Nanobody side chains against a SnoaL-like protein

An aspartate places a negative charge beside small, nonpolar alanines on the first helix of this target, a SnoaL-like domain-containing protein from Streptosporangiales. The binder is a nanobody, with loops CDR1, CDR2 and CDR3, numbered sequentially rather than by an antibody scheme. All structures here are modeled, and every binding effect is a prediction, not a measurement.

Target: MATPREIVLAYYDAVDAGDNEALLAMFHPKAVYRRGGYPPIEGADQLRHFYENVRIIAHGSHTVHSAVWQDEHVAARGSFTGVSRDDKDLSAEWADFFVFEDGLIQERTTYFFAPGV

Starting nanobody: QVQLVESGGGLVQPGGSLRLSCAASGFTISNAIMGWYRQAPGKQRELVARFLDEGRTYYADSVKGRFTISGDNAKNTVYLQMNSLKPEDTAVYYCNAFVFTSGPRNRASFYWGQGTQVTVSS

In silico complex, binder last:
Amino acid sequence: MATPREIVLAYYDAVDAGDNEALLAMFHPKAVYRRGGYPPIEGADQLRHFYENVRIIAHGSHTVHSAVWQDEHVAARGSFTGVSRDDKDLSAEWADFFVFEDGLIQERTTYFFAPGV
Amino acid sequence: QVQLVESGGGLVQPGGSLRLSCAASGFTISNAIMGWYRQAPGKQRELVARFLDEGRTYYADSVKGRFTISGDNAKNTVYLQMNSLKPEDTAVYYCNAFVFTSGPRNRASFYWGQGTQVTVSS
Repeated sequence: MATPREIVLAYYDAVDAGDNEALLAMFHPKAVYRRGGYPPIEGADQLRHFYENVRIIAHGSHTVHSAVWQDEHVAARGSFTGVSRDDKDLSAEWADFFVFEDGLIQERTTYFFAPGV
Repeated sequence: QVQLVESGGGLVQPGGSLRLSCAASGFTISNAIMGWYRQAPGKQRELVARFLDEGRTYYADSVKGRFTISGDNAKNTVYLQMNSLKPEDTAVYYCNAFVFTSGPRNRASFYWGQGTQVTVSS
């Protein structure tokens, strides 16, 4: 019933809510997250460590401007505003590409239009 | 009021079978991503299986081929059939639901059951 596109939108909601158990539940345990500023984040333990300990965002909000879905792929783009853990304002324009396997996020790759950090 | 009620846990000998049930209320399981997690003493909770629909399921490597997750929309219930049980399967098993709601922003709410103990012991 839930489509890959719906899962991606719920993923951003979970990230914005700071609900790490919910967002981690959406990843395949062997998933890979690639984004600028970090080495690839591989597997459940590294993903948990990233979201719980490494991610610099204290609070924030993703606005999804568009998302397209075909087969096991979702491409989404939008904007982000937030505050870092040292109280600095953050903003970014981003695009994400997701690959799904077994109904779980197997791969996330983030591209920034103008990196904000 | 979302509720998830697990049942079917118990004590079983190695090689035995158990069937866990998760009865859902307050939402329709066809509008959710359902799953089973387990937590052994001193370990972190780990994903065992997930069910989106009949064609989209996930199993942890440690249980693949032995466990089968299924849903019954008419009974609003998700099952975990556990065969060829091993001592390392001993854990509290939790049902989990990721429930989608409609609205201006796509929202999802995350729910856990109370857990049911599975003990595999000679």

Each candidate makes changes to the working design, the best so far, and is compared with it. Initially that is the starting nanobody, which has no reliable placement on the target.

1. Is predicted binding diminished by Tyr58Gln+Phe100Tyr+Phe110Tyr, at CDR2 and CDR3 positions with no known contacts? Yes, it is diminished. The candidate has no reliable placement either, so contacts cannot explain the decline.

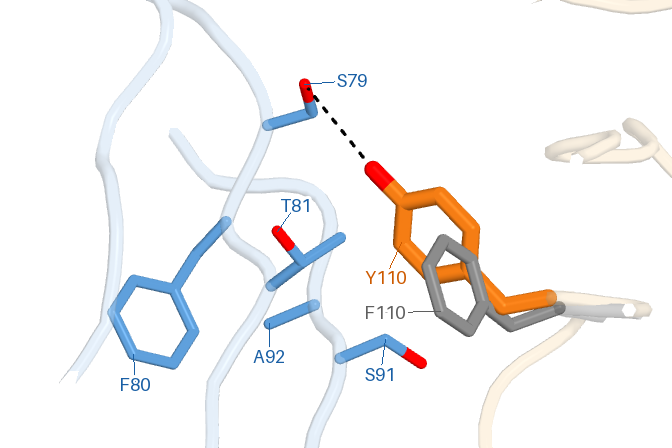
Phe110Tyr near target Ser79, Phe80 and Thr81, with the old binder laid onto the new pose, the old side chain gray, the new orange and target residues blue. Throughout, dashed lines are the polar contacts of just the one model drawn; a bond that most other predictions lack is treated as absent in the text.

2. Does Phe98Arg+Phe110Leu, replacing CDR3 rings that have no established partners, weaken or strengthen predicted binding? It weakens it. Neither the charge nor the smaller hydrophobic side chain produces a dependable interface, and the cause stays unknown.

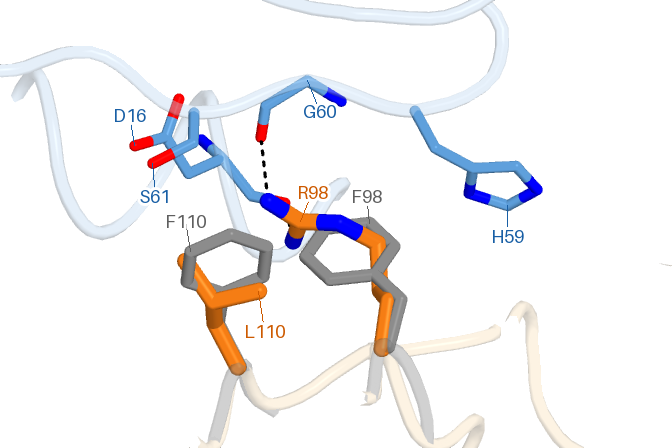
Phe98Arg+Phe110Leu near target Asp16, His59 and Ser61, with the old binder laid onto the new pose.

3. Arg50 in CDR2 and Ala108 in CDR3 also lack defined contacts. Is Arg50Phe+Ala108Asn predicted to bind worse than the working design? Yes, worse. Its position remains uncertain, leaving no structural explanation.

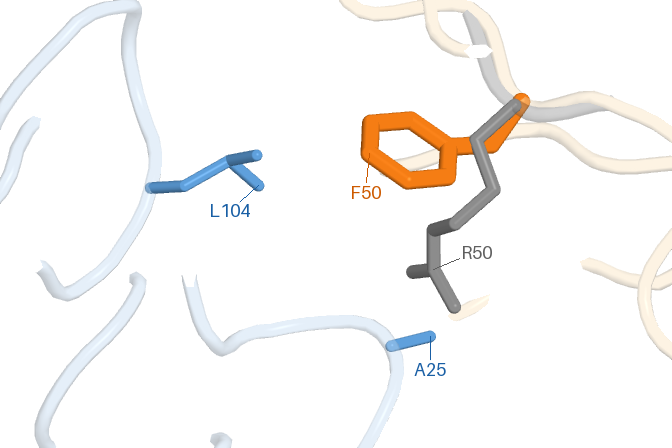
Arg50Phe near target Ala25 and Leu104, with the old binder laid onto the new pose.

4. After Ile33Phe+Leu52His+Arg56Tyr, at CDR1 and CDR2 positions without known partners, does predicted binding go down? Yes, it goes down. The added rings give no trustworthy contacts to interpret, and the starting nanobody stays.

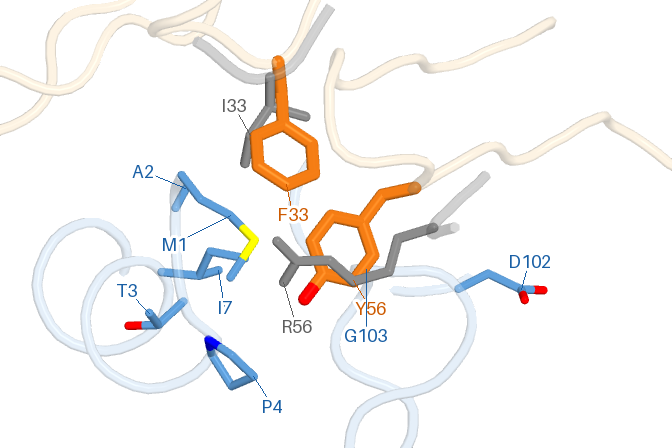
Arg56Tyr and Ile33Phe near target Met1, Ala2, Asp102 and Gly103.

5. How is Phe98Asn+Pro104Glu+Asn106Pro, made in the still unplaced CDR3, predicted to bind compared with the working design? Far more tightly, and it becomes the working design. An interface now appears. Asn98 hydrogen-bonds to the backbone of target Ala22 and lies against that residue and Ala25. Pro106 rests on target Glu6 and Leu9, while the binder's Glu104 only grazes Leu9. Moving the proline may shape the loop to fit the helices, but this candidate cannot apportion the credit.

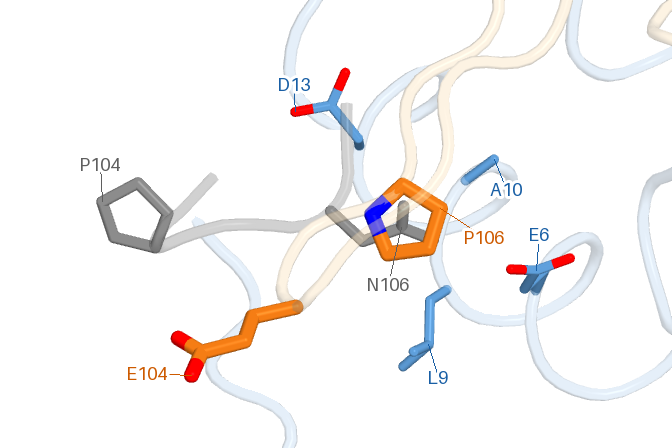
Asn106Pro and Pro104Glu with target Glu6, Leu9, Ala10 and Asp13.

6. Pro106 rests on target Glu6 and Leu9, and its neighbor Arg107 forms a salt bridge with target Asp13. Is predicted binding diminished by Pro106Tyr+Arg107Tyr? Yes, greatly. Tyr106 keeps the proline's partners and hydrogen-bonds to Glu6, while Tyr107 touches Asp13 without pairing charges. The new bond probably cannot repay the lost rigidity and charge.

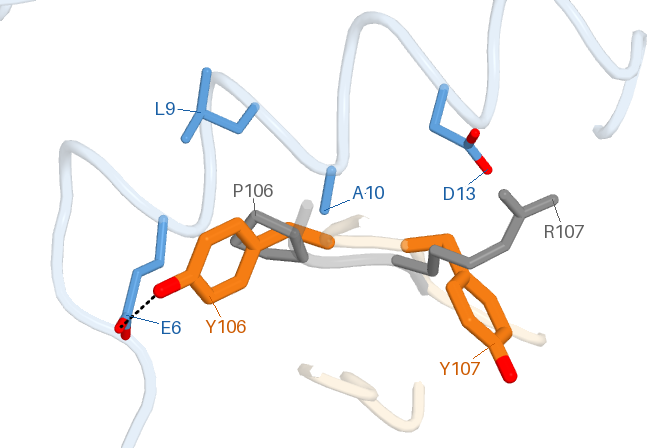
Pro106Tyr+Arg107Tyr with target Glu6, Leu9 and Asp13.

7. In CDR3, Ser102 brushes target Glu6 and Arg107 pairs with target Asp13. Does Ser102Thr+Arg107Lys weaken or strengthen predicted binding? It strengthens it, and both changes are carried forward. Thr102 sits against Glu6, which gains a hydrogen bond from the binder's Gly103 backbone. Lys107 touches Asp13 without the salt bridge. Threonine's extra methyl may seat the loop better, though its effect is not isolated.

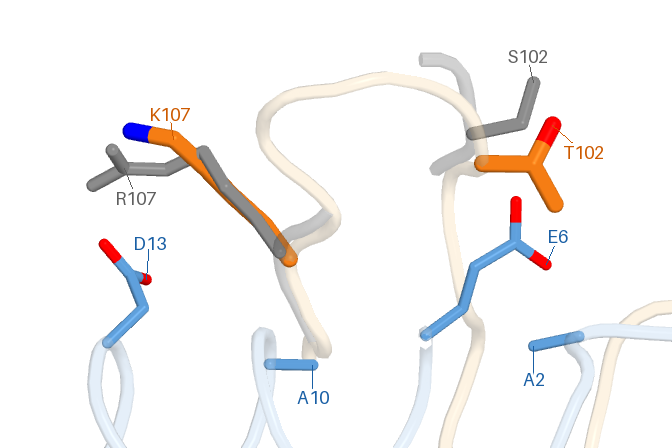
Ser102Thr+Arg107Lys with target Glu6, Ala10 and Asp13.

8. Pro106 meets target Glu6 and Leu9, and the binder's Phe110 covers target Glu21, Ala22 and Ala25. Is Pro106Leu+Phe110Tyr predicted to bind worse than the working design? Yes, far worse. The nanobody loses its reliable placement. Leucine is hydrophobic but cannot restrain the backbone as proline does, which may matter, as may the added hydroxyl.

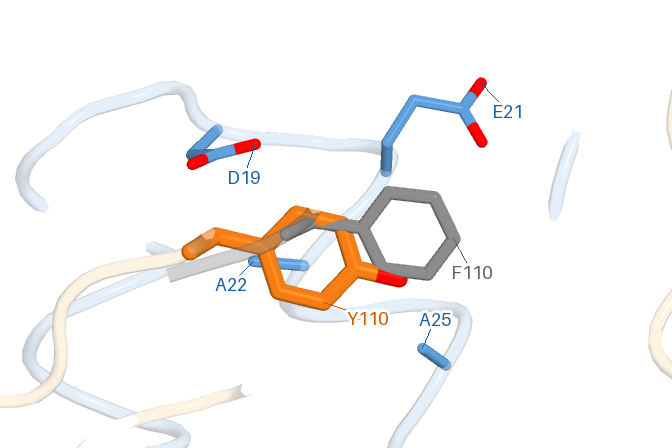
Phe110Tyr with target Glu21, Ala22 and Ala25.

9. The binder's Thr102 lies against target Glu6, and its Lys107 against target Asp13. After Thr102Asp+Lys107Gly, does predicted binding go down? Yes, steeply. The new aspartate has no stable contact, and Gly107 scarcely reaches target Ala10 and Asp13. The binder's Phe100 also leaves target Met26, amid other shifts. Adding negative charge and removing positive charge probably suits this acidic helix poorly.

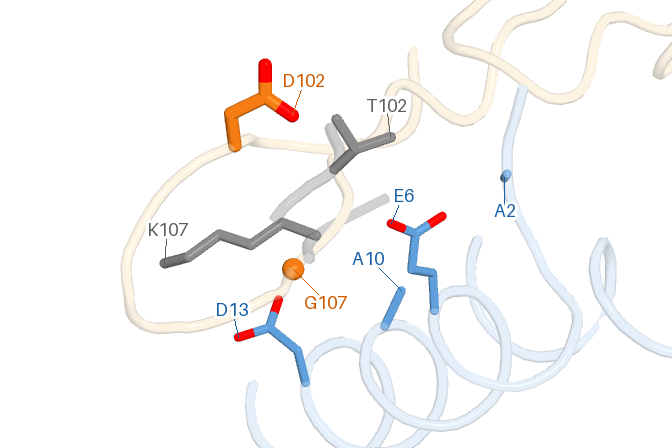
Thr102Asp+Lys107Gly with target Glu6, Ala10 and Asp13.

10. Binder residues Thr102, Pro106 and Lys107 line the target's first helix at Glu6, Leu9 and Asp13. How is Thr102Ser+Pro106Asn+Lys107Arg predicted to bind compared with the working design? Far more weakly, with no dependable placement. This sequence differs from candidate 5, which has an interface, only by Pro106Asn. That singles out the proline, whose ring likely holds the loop in shape.

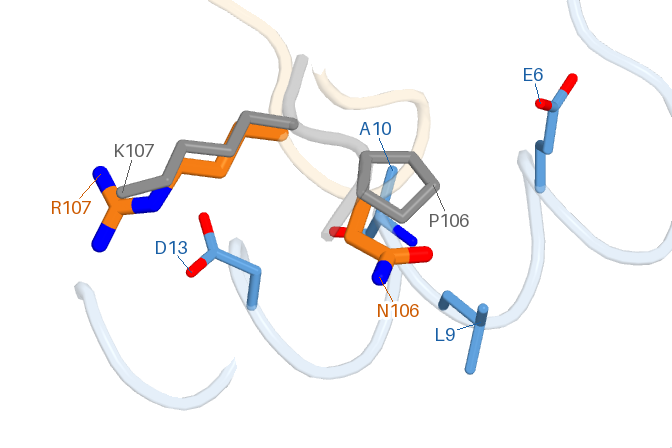
Pro106Asn and Lys107Arg near target Glu6, Leu9 and Asp13, with the candidate laid onto the earlier design's pose.

11. Ser30 in CDR1 grazes target Met1, and Asn98 bonds to the backbone of target Ala22. Is predicted binding diminished by Ser30Gly+Asn98Phe? Yes, severely, and the placement becomes uncertain. Phenylalanine cannot make that hydrogen bond and may crowd the helix, although the glycine could contribute too.

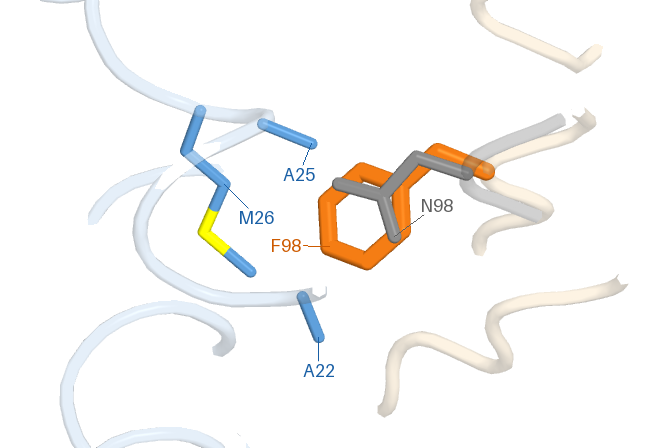
Asn98Phe with target Ala22, Ala25 and Met26.

12. Leu52 in CDR2 touches target Met1, Gly103 and Leu104, while Phe110 covers target Glu21, Ala22 and Ala25. Does Leu52Ser+Phe110Tyr weaken or strengthen predicted binding? It weakens it greatly. Tyr110 keeps the ring's partners, but Ser52 holds none, and Asn98 loosens against target Ala22. Lost hydrophobic contact is a plausible cause, and a new salt bridge from Lys107 to target Asp13 does not rescue the candidate.

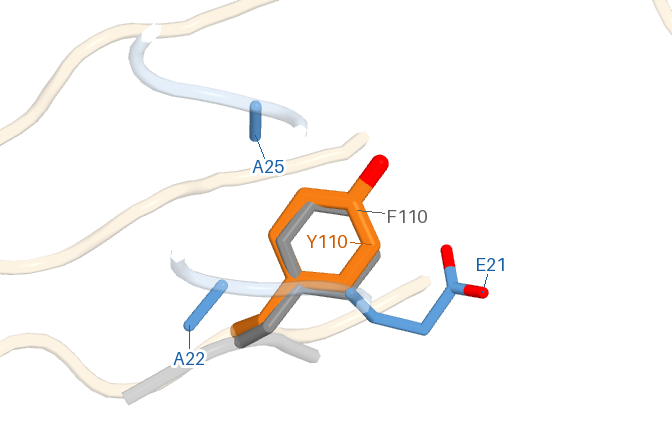
Phe110Tyr with target Glu21, Ala22 and Ala25.

13. The binder's Ile33 meets target Leu104, its Tyr58 meets target His28 and Pro29, and its Phe110 spans target Glu21, Ala22 and Ala25. Is Ile33Leu+Tyr58Thr+Phe110Met predicted to bind worse than the working design? Yes, worse. Leu33 and Thr58 keep the old partners, with Thr58 adding target Leu104. Met110, however, misses Ala25, and Asn98 no longer nestles against either alanine. A flat ring may cover this patch better than a flexible chain.

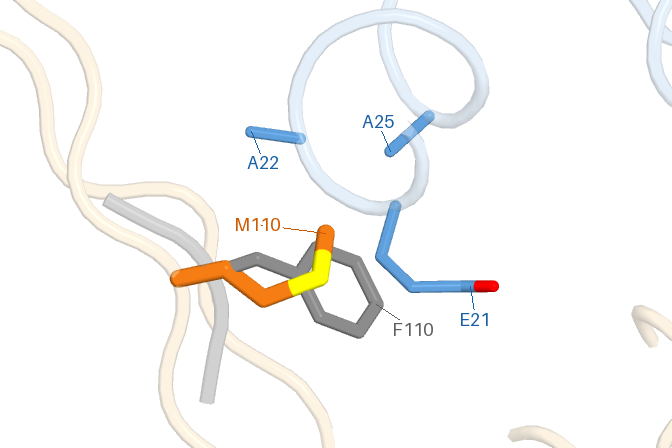
Phe110Met with target Glu21, Ala22 and Ala25.

14. In CDR3, Glu104 skims target Leu9, and Ala108 lightly touches target Ala10, Asp19, Ala22 and Met26. After Glu104Asp+Ala108Thr, does predicted binding go down? Yes, sharply. Asp104 still only skims Leu9. Thr108 presses on Ala10 and Met26, while the binder's Asn98 loses target Ala25. The branched threonine may wedge the loop away from the helices, though the shorter acid could also matter.

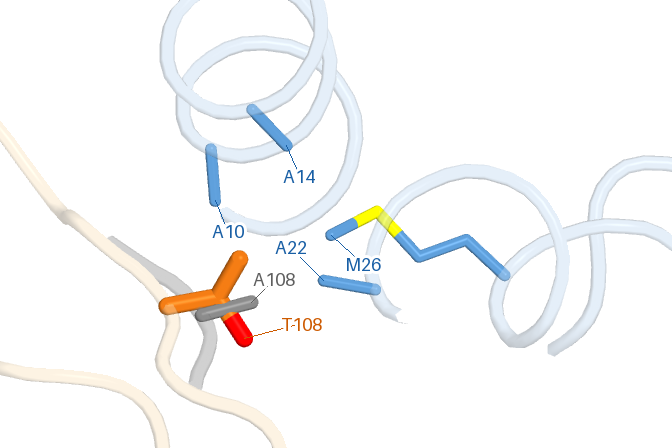
Ala108Thr with target Ala10, Ala22 and Met26.

15. Arg50 in CDR2 leans on target Ala25 and hydrogen-bonds to the backbone of target Phe27, while Lys107 touches target Asp13. How is Arg50Thr+Lys107Arg predicted to bind compared with the working design? More tightly, so it becomes the working design. Thr50 gives up the old contacts and just brushes target Leu104, while Arg107 restores the salt bridge to Asp13. That charge pairing, less bulk at position 50, or both may explain the gain.

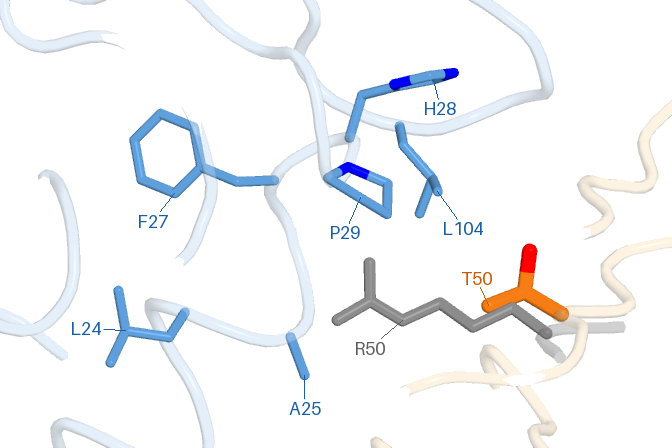
Arg50Thr with target Ala25, Phe27 and Leu104.

16. The binder's Leu52 now rests on target Gly103, and its Phe100 sits among target Ala2, Ile7, Ala10 and Met26. Is predicted binding diminished by Leu52Phe+Phe100Trp? Yes, greatly, and no reliable placement remains. Both side chains grow, so either may overfill its space.

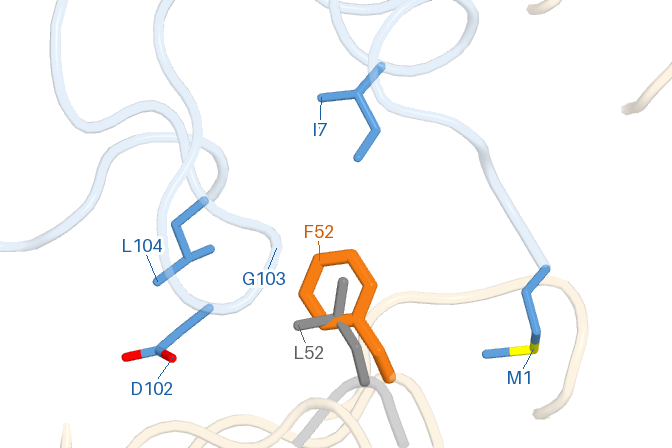
Leu52Phe with target Met1, Gly103 and Leu104.

17. In CDR2, Thr50 brushes target Leu104 and Leu52 rests on target Gly103. Does Thr50Arg+Leu52Arg weaken or strengthen predicted binding? It weakens it. Arg50 hydrogen-bonds to the target backbone at Ala25 and Phe27. Arg52 bonds to it at Ala2 and touches target Met1 and Gly103. These richer contacts do not explain the decline, though confining long, charged side chains may cost more than the bonds return.

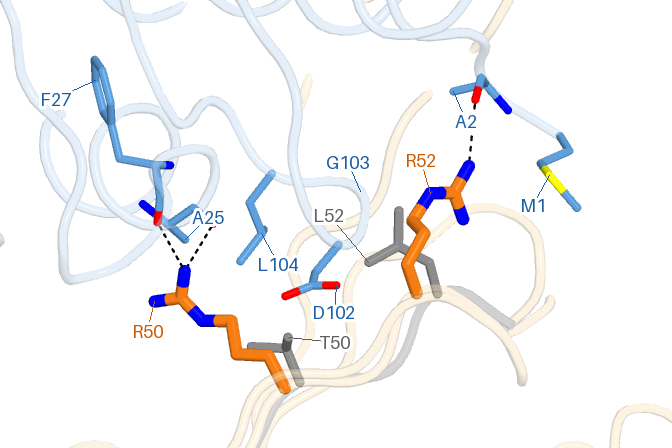
Thr50Arg+Leu52Arg with target Ala2, Ala25, Phe27 and Gly103.

18. The binder's Ile33 touches target Leu104, its Glu104 skims target Leu9, and its Arg107 pairs with target Asp13. Is Ile33Leu+Glu104Trp+Arg107His predicted to bind worse than the working design? Yes, worse. Leu33 keeps its partner, Trp104 finds no lasting one, and His107 offers Asp13 a hydrogen bond in place of the salt bridge. The binder's Thr102 and Gly103 both release target Glu6. A looser hold on this helix likely outweighs new CDR2 contacts.

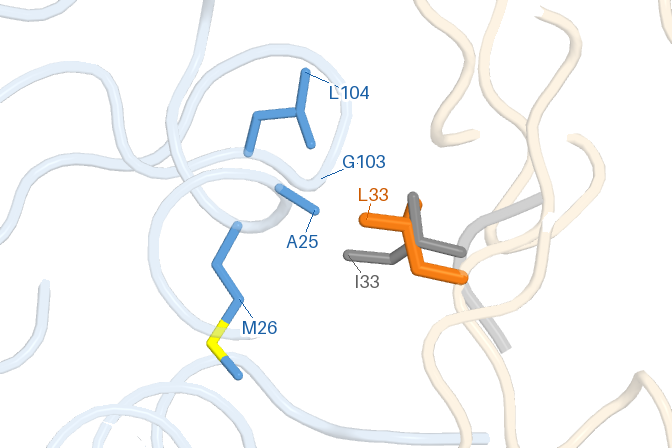
Ile33Leu with target Ala25, Met26 and Leu104.

19. Ser30 and Ala32 in CDR1 graze target Met1, and Tyr58 lies against target His28 and Pro29. After Ser30Asp+Ala32Leu+Tyr58Leu, does predicted binding go down? Yes, a long way. Neither Asp30 nor Leu32 keeps a stable contact. Leu58 retains the tyrosine's partners and reaches target Leu104, which the binder's Ile33 loses. CDR1 may be displaced, but the cause cannot be assigned to one change.

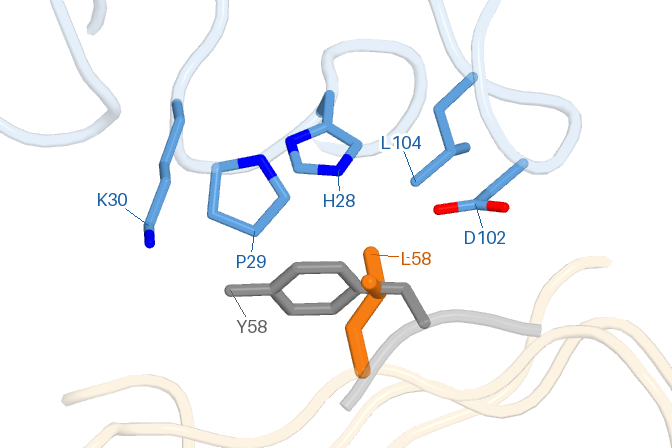
Tyr58Leu with target His28, Pro29 and Leu104.

The best design overall is candidate 15, which carries Arg50Thr+Phe98Asn+Ser102Thr+Pro104Glu+Asn106Pro relative to the start. Its interface is confidently modeled, and it is predicted to bind far better than the starting nanobody.

Final nanobody: QVQLVESGGGLVQPGGSLRLSCAASGFTISNAIMGWYRQAPGKQRELVATFLDEGRTYYADSVKGRFTISGDNAKNTVYLQMNSLKPEDTAVYYCNANVFTTGERPRASFYWGQGTQVTVSS

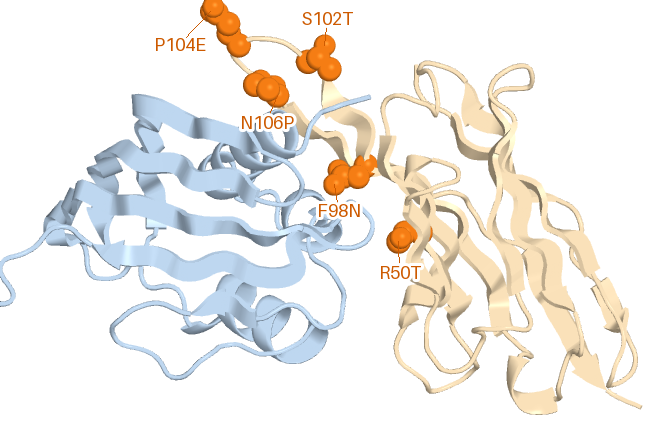
The final complex, with the target pale blue, the binder pale orange and side chains that differ from the start as orange spheres.

The predictions favor a CDR3 fitted across the target's early helices. The clearest preference is for the binder's Pro106 against target Glu6 and Leu9. Beside it, they favor a positive Arg107 for target Asp13, though lysine also serves, and a small, neutral Thr102, which joins the binder's Gly103 backbone in holding Glu6. The nonpolar surface suits Phe100 at target Ala2, Ile7, Ala10 and Met26, and Phe110 over target Ala22 and Ala25. The compact, polar Asn98 supplies a bond to the backbone of target Ala22.

Around this core, the favored design keeps position 50 small and sets hydrophobic Ile33 and Leu52 against target Leu104 and Gly103, with Tyr58 on target His28 and Pro29. Its Asn31 bonds to the backbone of target Met1, Arg56 touches target Asp102, and framework residues Leu47 and Asp61 meet target Pro29 and Lys30, the latter through a salt bridge.

The predictions argue against replacing Pro106. More tentatively, since the changes come in groups, they disfavor making CDR3 more negative beside the acidic helix, adding bulk at binder positions 98, 100 or 108, and swapping Leu52 for something much smaller, larger or charged. Extra hydrogen bonds alone are no assurance of better predicted binding.